Greasy and charged side chains lay side by side at this site on the YraN family protein from Changpingibacter yushuensis. Leucines and tryptophans offered surface to bury, but covering the neighbouring glutamates, aspartate and arginines would strip them of water. An antibody Fv had to accommodate both kinds of chemistry. Nothing was measured for binding, and every structure and outcome here came from prediction.

Target sequence: MTSKLDHIPAFPVNGSTHEIGAWGESLACKHLEARGFLILDRNWRTRYGELDVVAWSEPDATLIAVEVKTRREGGQVPAVLAISRQKVSRLRSMLGQWLAVHEVRSSALRVDLVAVTVNDAAGWYLEHIEAIA

Starting Fv: VH: QVQLVQSGAEVKKPGSSVKVSCKASGYTLTPVSINWVRQAPGQGLEWMGRVKPEDGSTDYAEKFKKRVTITADKSTSTAYMELSSLRSEDTAVYYCARDLVALGVIVYWGQGTLVTVSS VL: EIVLTQSPDFQSVTPKEKVTITCSANSAVKKFYWYQQKPDQSPKLWVHGASTLMSGVPSRFSGSGSGTDFTLTINSLEAEDAATYYCHHIWDPPSTFGGGTKVEIK

Structure prediction before any mutation:
Amino acid sequence: MTSKLDHIPAFPVNGSTHEIGAWGESLACKHLEARGFLILDRNWRTRYGELDVVAWSEPDATLIAVEVKTRREGGQVPAVLAISRQKVSRLRSMLGQWLAVHEVRSSALRVDLVAVTVNDAAGWYLEHIEAIA
Amino acid sequence: QVQLVQSGAEVKKPGSSVKVSCKASGYTLTPVSINWVRQAPGQGLEWMGRVKPEDGSTDYAEKFKKRVTITADKSTSTAYMELSSLRSEDTAVYYCARDLVALGVIVYWGQGTLVTVSS
Amino acid sequence: EIVLTQSPDFQSVTPKEKVTITCSANSAVKKFYWYQQKPDQSPKLWVHGASTLMSGVPSRFSGSGSGTDFTLTINSLEAEDAATYYCHHIWDPPSTFGGGTKVEIK
């Protein structure tokens, strides 16, 4: 079980917001791979925004946009509640654009959230909320 | 998890045939091509052909077309590659390899089967 | 049949230096890929769609090109990048691989 989480990157203690976000995204990808997902793309940008992670579930032929939110413990809003319905709808639309551009064959599209919380004493924890759209 | 497990190494005499098996597990989706790719010692990758298990249709590289037969048995999730009229130049590691549905390109590889043809 | 010609066949490169691998097709290809293979291992899909890196591929790798000419670049070679790299294309039939480029650390 833990062998697929080998090579977890070290937290950038004095990192910028960008470095902390990049760390959280790498952790999310390790989590997704341990759960049997294949990562097909990262940080795909259009004029309408960015897909953090594009993942694939082979058993059910599902293409997944995974939004990654990384926060320090003690924030006012839990990371799982920080994503708006408008953002989720935009991510799903962008996933459809990604699918068309890459000519992917899938049975379903899905949006997931991965929330990573970093704390001072115990390191970090990760919550994966499937199918938020 | 998609997994491909191949039959064990074989030693063959020139003029004989070899049949390598490839058992697939860990997926529920069709149609998915099973490819055969070989690699002679110190040489590059050489695509031999493929089968679509759903309908049994095949495509072969011209070099192997007259000597190779690739089949699939859906009931056992096993593909087979048979190469006839073996020559010493056929000594190689033979891989079965499965396409990823999303991309239509080989992503999952078996462990390889060494076939040695010696006179 | 589409023939993929890789160049060079072999490179021995000082650590941290740039590696450039080219792959030329004798006619335009629709879907183009790069594989990495280390000794005694099965190949790994490294780049799909000519330029999209698979997960776990370090950002020092980049792929580019379209039509008939494709390039894989390692902008600062690390020891773990020593491997053989193959280009690959898919046409409905047949599929072919390039001849491979072996990259070593000098």

Numbering runs sequentially along each chain, not by an antibody scheme. Initially, the heavy-chain CDR-H3 loop lay against target Leu38, Trp56 and Glu58, while the light-chain CDR-L2 region met target Glu33 and the stretch from Leu38 to Asp41. Each variant was built on the best design so far, called the template.

## Variant 1

Serine went in place of heavy-chain Val101 and lysine in place of light-chain Leu53. The modelled interface improved, and this became the template.

Val101, in CDR-H3, had rested against target Trp56 and Glu58. Serine instead hydrogen-bonded to Glu58 through both backbone and side chain, plausibly suiting a carboxylate better. Light-chain position 53 only grazed target Leu40 either way, though the edits were not tested apart.

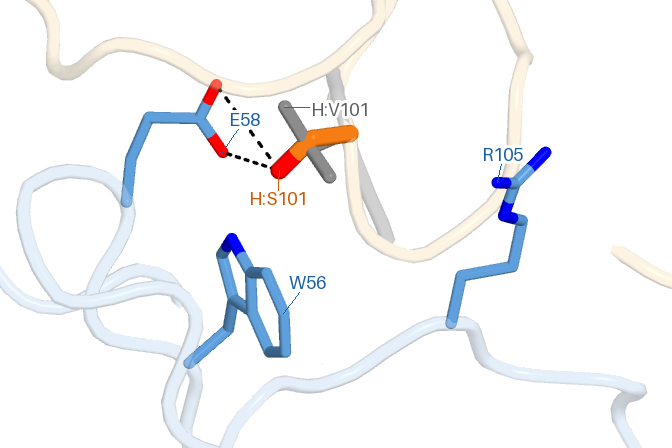
Serine in place of heavy-chain Val101 near target Trp56, Glu58 and Arg105, with the old side chain gray, the new one orange and target residues blue. The close-ups each come from a single predicted structure, whose polar contacts are dashed; some don't hold up in repeat predictions, and the text doesn't count them.

## Variant 2

The heavy chain received valine in place of Ala102 and tryptophan in place of Tyr108; the light chain, arginine in place of Lys31 and aspartate in place of Ser55. This variant scored far below the template.

No reliable pose emerged, so explanations were tentative. Ser55 had hydrogen-bonded to target Glu33, which aspartate might repel. Branched valine might also have disturbed the backbone hydrogen bond between Ala102 and target Arg105.

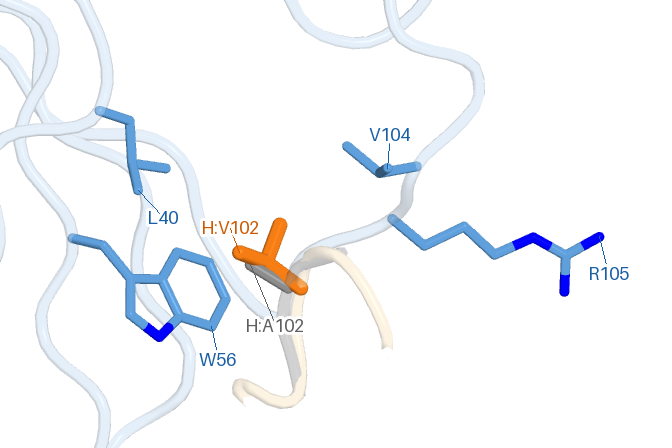
Valine in place of heavy-chain Ala102, with target Leu40, Trp56, Val104 and Arg105.

## Variant 3

Leucine in place of heavy-chain Arg98, isoleucine in place of Leu100 and lysine in place of Val107 accompanied arginine in place of light-chain Ser55. The combination was computed to be highly unfavorable.

The Fv could not be placed with confidence. Leucine could not reproduce the salt bridge from Arg98 to target Glu58, one possible cause among several.

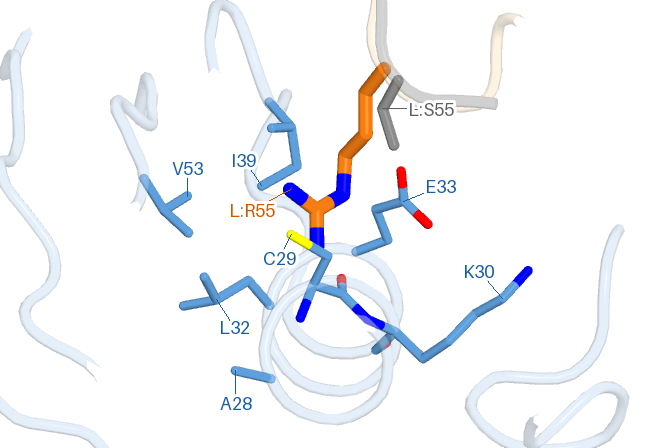
Arginine in place of light-chain Ser55, overlaid on the template's pose near target Cys29, Lys30, Glu33 and Ile39.

## Variant 4

With aspartate in place of heavy-chain Glu54 and serine in place of heavy-chain Leu100, the design was expected to be a weaker binder.

Leu100 had lain against target Leu38 and Trp56, which the short serine only brushed. Heavy-chain Leu103 and Val107 picked up packing with target Leu40 and Leu38, respectively, but the backbone bond to target Arg105 disappeared. Position 54 had no consistent contact either way, making serine the likelier cause.

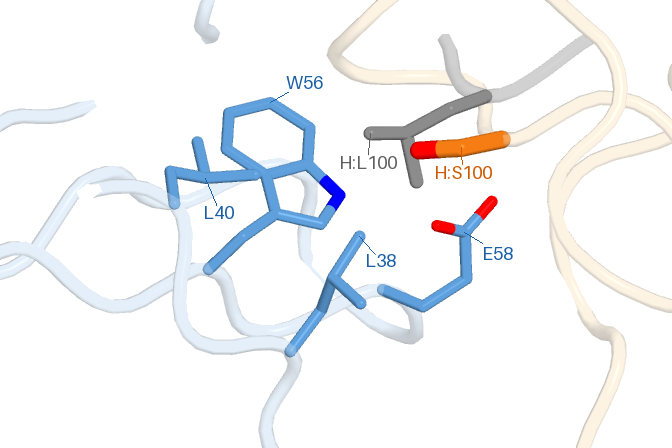
Serine in place of heavy-chain Leu100, with target Leu38, Leu40, Trp56 and Glu58.

## Variant 5

Phenylalanine was introduced twice, in place of heavy-chain Leu100 and of light-chain Lys53. The modelled interface deteriorated sharply.

The prediction settled on no dependable arrangement. Since Lys53 had scarcely reached target Leu40, crowding by a rigid ring at position 100 seemed more plausible, but remained unproven.

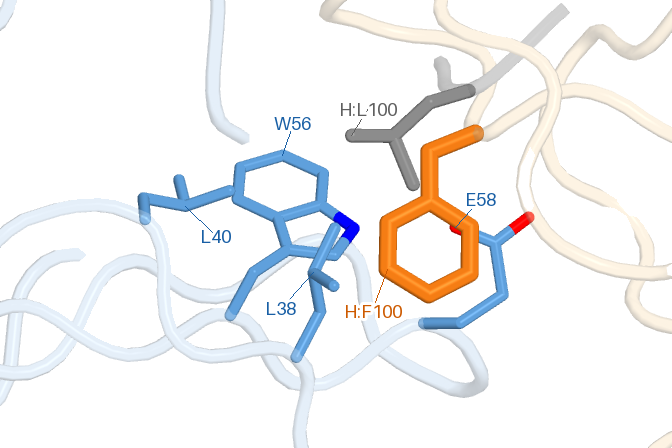
Phenylalanine in place of heavy-chain Leu100, with target Leu38, Leu40, Trp56 and Glu58.

## Variant 6

This variant carried heavy-chain serine in place of Leu29, aspartate in place of Pro31 and aspartate in place of Leu100, plus light-chain serine in place of Pro93. These edits were expected to hurt greatly.

The pose became uncertain. Only Leu100 had made substantial contact, and aspartate there would bring a negative charge near target Glu58 and nonpolar Leu38. The other edits might have altered loop shapes.

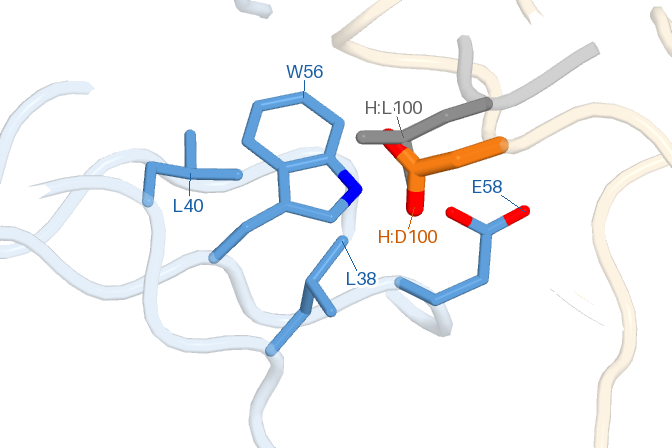
Aspartate in place of heavy-chain Leu100, with target Leu38, Leu40, Trp56 and Glu58.

## Variant 7

Isoleucine in place of heavy-chain Leu103 was paired with arginine in place of light-chain Thr52. The pair scored well below the template, by a large margin.

Thr52 had fitted against target Asp41 and hydrogen-bonded to target His102, whereas Leu103 had been peripheral. Arginine may have been too long despite the nearby acid, but there was no trustworthy pose to check.

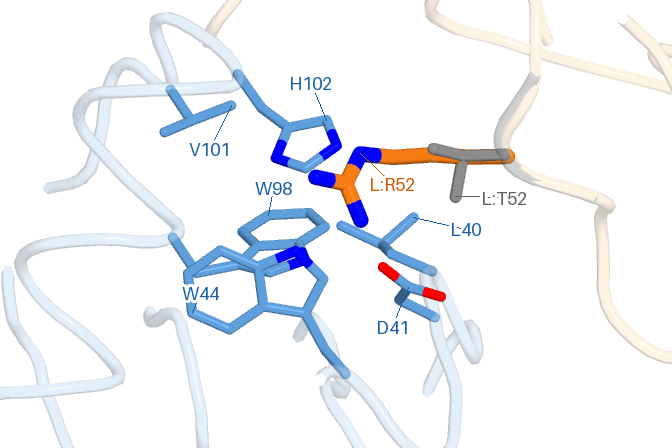
Arginine in place of light-chain Thr52, overlaid on the template's pose near target Asp41, Trp98 and His102.

## Variant 8

All edits fell in heavy-chain CDR-H3: isoleucine in place of Arg98, alanine in place of Ser101, asparagine in place of Ala102 and threonine in place of Tyr108. A much weaker binder was predicted.

No convincing complex formed in the model. Target Glu58 was deprived of both the arginine's charge and the serine's hydroxyl, which may have unmoored the loop.

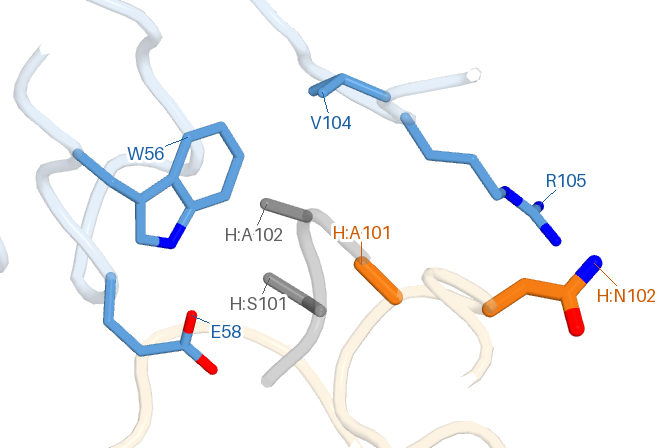
Asparagine in place of heavy-chain Ala102 and alanine in place of Ser101, overlaid on the template's pose near target Trp56, Glu58 and Arg105.

## Variant 9

Aspartate in place of heavy-chain Pro31 came with serine in place of heavy-chain Leu100. The result was computed to be unfavorable.

Position 31 lost its faint contact with target Arg105. Ser100 reproduced the rearrangement of variant 4, including loss of the backbone bond to Arg105, and a new hydrogen bond from heavy-chain Ser101 to target Trp56 did not compensate. The repetition strengthened the case against serine at 100.

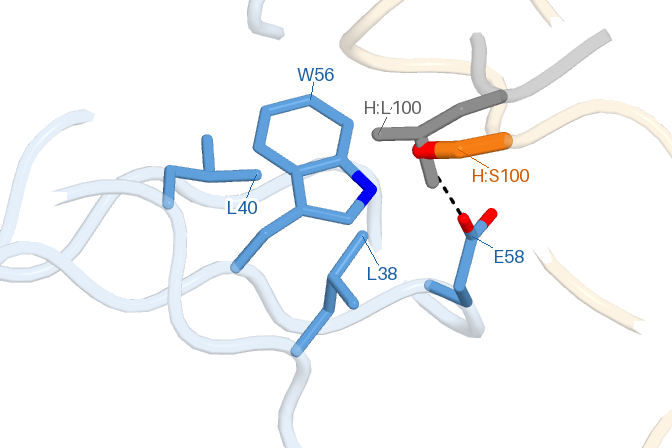
Serine in place of heavy-chain Leu100, beside target Leu38, Leu40, Trp56 and Glu58.

## Variant 10

Glutamate stood in place of heavy-chain Ser101 and phenylalanine in place of light-chain Trp91. The variant scored about level with the template, which was retained.

Glu101 kept the backbone hydrogen bond to target Glu58 but exchanged the side-chain bond for a nearby like charge. Position 91 stayed off the target. This tolerance suggested that the backbone bond mattered more than the serine hydroxyl.

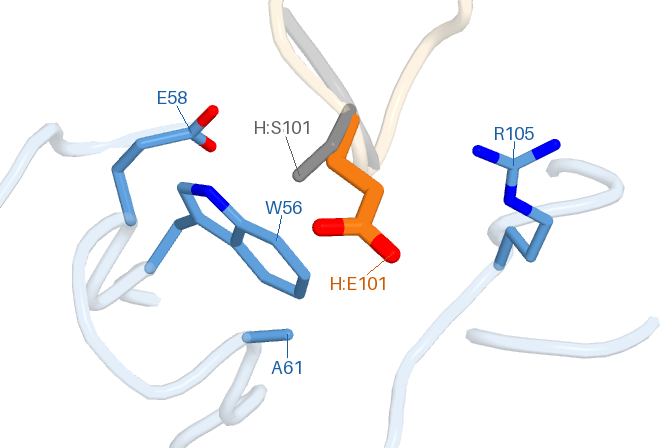
Glutamate in place of heavy-chain Ser101, with target Trp56, Glu58, Ala61 and Arg105.

## Variant 11

The heavy chain took asparagine in place of Glu54, lysine in place of Asp99 and asparagine in place of Leu100; the light chain took phenylalanine in place of Ser55. Expected to be a stronger binder, this design became the template.

Phe55 gave up serine's hydrogen bond to target Glu33 but spread across target Cys29, Lys30, Glu33, Ile39 and Arg42. Long charged side chains have nonpolar stems that can support a ring. Asn100 left target Trp56, kept Leu38 and hydrogen-bonded to Glu58. Lys99 only skirted Glu58, though it removed a like charge, and position 54 remained out of contact.

Heavy-chain Leu103 gained packing with target Leu38 and Leu40, while the backbone bond to Arg105 and light-chain packing with Trp98 and Asp41 were lost. No single edit could be credited.

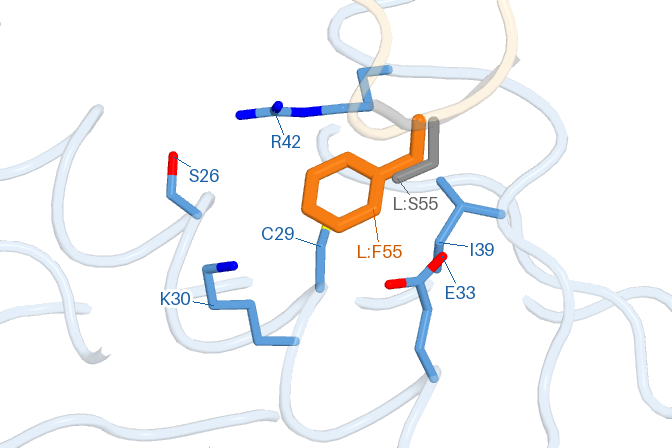
Phenylalanine in place of light-chain Ser55, with target Cys29, Lys30, Glu33, Ile39 and Arg42.

## Variant 12

Heavy-chain threonine in place of Ser33 and aspartate in place of Lys99 joined light-chain leucine in place of Lys53 and serine in place of Phe55. The modelled interface deteriorated severely.

Ser55 recovered its bond to target Glu33, but the ring's broad coverage vanished. Positions 33 and 53 made no steady contact, and 99 stayed marginal. Losing phenylalanine was the most visible explanation, although restoring an acid near target Glu58 could have contributed.

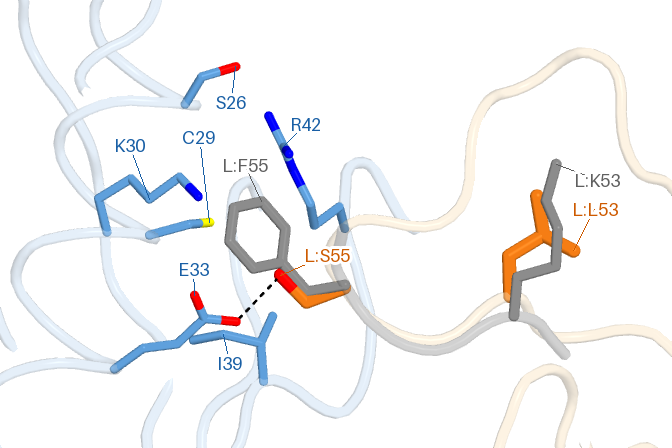
Serine in place of light-chain Phe55 and leucine in place of Lys53, with target Cys29, Lys30, Glu33, Ile39 and Arg42.

## Variant 13

Isoleucine in place of heavy-chain Asn100, together with serine in place of light-chain Thr52, was expected to hurt.

Isoleucine touched target Leu38 and Glu58 but could not make asparagine's hydrogen bond. The backbone bond to target Arg105 returned, while heavy-chain Gln1, Val2 and Leu103 lost contacts. Position 52 was marginal before and after, so a polar partner for Glu58 seemed preferable on this template.

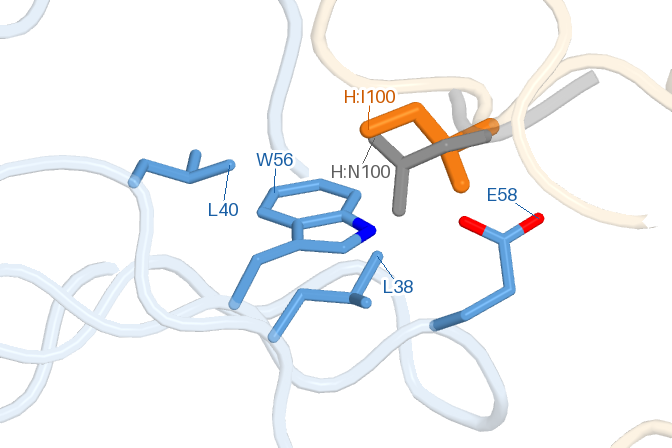
Isoleucine in place of heavy-chain Asn100, with target Leu38, Leu40, Trp56 and Glu58.

## Variant 14

Valine went in place of heavy-chain Leu29 and leucine in place of heavy-chain Ala102. The variant scored above the template and replaced it.

Alanine had packed only with target Trp56; leucine also reached Trp98 and Val104, apparently filling a hydrophobic recess. Light-chain Lys31 gained a hydrogen bond to the backbone of target Glu103, and light-chain His48 and Thr52 settled against target Trp98 and His102. Heavy-chain Asn100 and Leu103 slipped off target Leu38. Val29 merely brushed target Pro59 and Ala61, leaving Leu102 the likelier contributor.

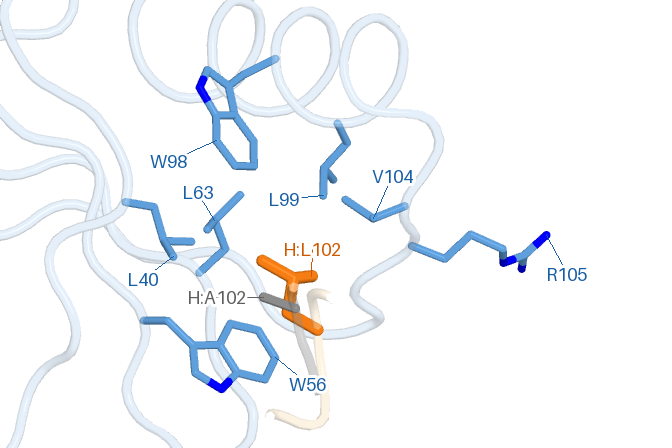
Leucine in place of heavy-chain Ala102, with target Trp56, Trp98 and Val104.

## Variant 15

The heavy-chain edits were asparagine in place of Arg98 and threonine in place of Ser101; the light-chain edits, asparagine in place of Lys30 and histidine in place of Phe55. Together they were computed to be strongly unfavorable.

The salt bridge to target Glu58 disappeared, as did the bond from heavy-chain Asn100. His55 retained target Cys29, Ile39 and Arg42 but lost Lys30 and Glu33. Thr101 preserved serine's bonds and position 30 stayed off the target, pointing toward the edits at 98 and 55.

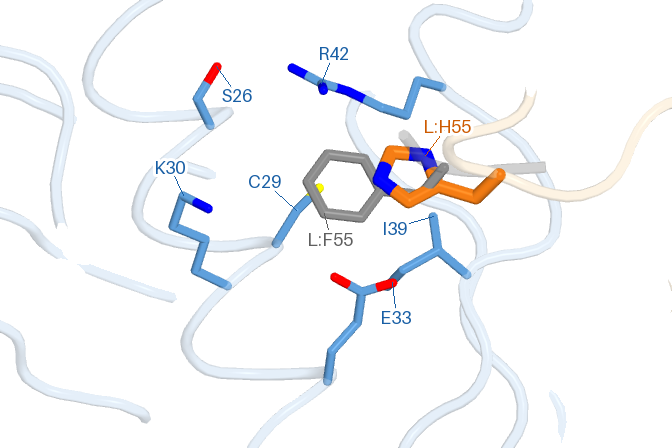
Histidine in place of light-chain Phe55, with target Cys29, Lys30, Glu33, Ile39 and Arg42.

## Variant 16

Leucine in place of heavy-chain Thr28 and glycine in place of heavy-chain Leu103 were combined with phenylalanine in place of light-chain His48 and proline in place of light-chain Phe55. The design was expected to be a far weaker binder.

Its placement was unresolved. The edits removed Leu103's packing with target Leu40, His48's hydrogen bond to that residue's backbone, and the Phe55 ring, any of which could have mattered.

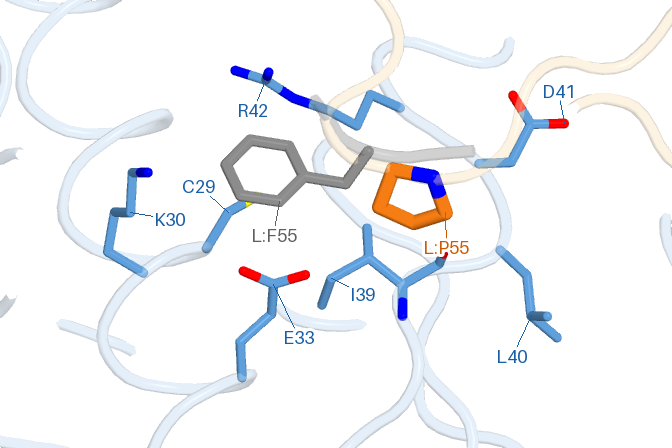
Proline in place of light-chain Phe55, overlaid on the template's pose near target Cys29, Lys30, Glu33, Ile39 and Arg42.

## The resulting design

Variant 14 was the best overall, scoring far above the start with a confidently predicted interface. It carried forward heavy-chain Val29, Asn54, Lys99, Asn100, Ser101 and Leu102, and light-chain Lys53 and Phe55.

Final Fv: VH: QVQLVQSGAEVKKPGSSVKVSCKASGYTVTPVSINWVRQAPGQGLEWMGRVKPNDGSTDYAEKFKKRVTITADKSTSTAYMELSSLRSEDTAVYYCARKNSLLGVIVYWGQGTLVTVSS VL: EIVLTQSPDFQSVTPKEKVTITCSANSAVKKFYWYQQKPDQSPKLWVHGASTKMFGVPSRFSGSGSGTDFTLTINSLEAEDAATYYCHHIWDPPSTFGGGTKVEIK

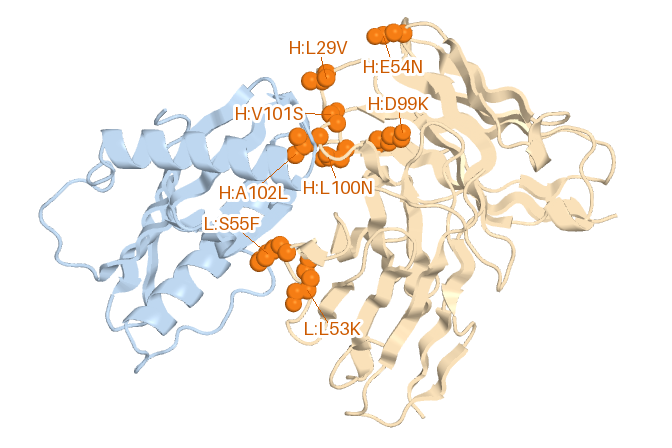
The whole final complex, with the target pale blue, the binder pale orange and side chains that differ from the start as orange spheres.

## What the target wants

The predictions favored polar partners around target Glu58: a salt bridge from heavy-chain Arg98, an amide at 100 and a backbone hydrogen bond from 101, where the side chain was more flexible in identity. They favored leucine at heavy-chain 102 against target Trp56, Trp98 and Val104, and phenylalanine at light-chain 55 across target Cys29, Lys30, Glu33, Ile39 and Arg42. Between these patches, light-chain His48 bonded to the target backbone, while heavy-chain Leu103, heavy-chain Val107 and light-chain Met54 covered target Leu40 and Leu38.

The predictions disfavored replacing heavy-chain Arg98 or light-chain Phe55, putting serine, aspartate, isoleucine or phenylalanine at heavy-chain 100, and putting arginine at light-chain 52. These edits always came with others, so each remains an inferred caution.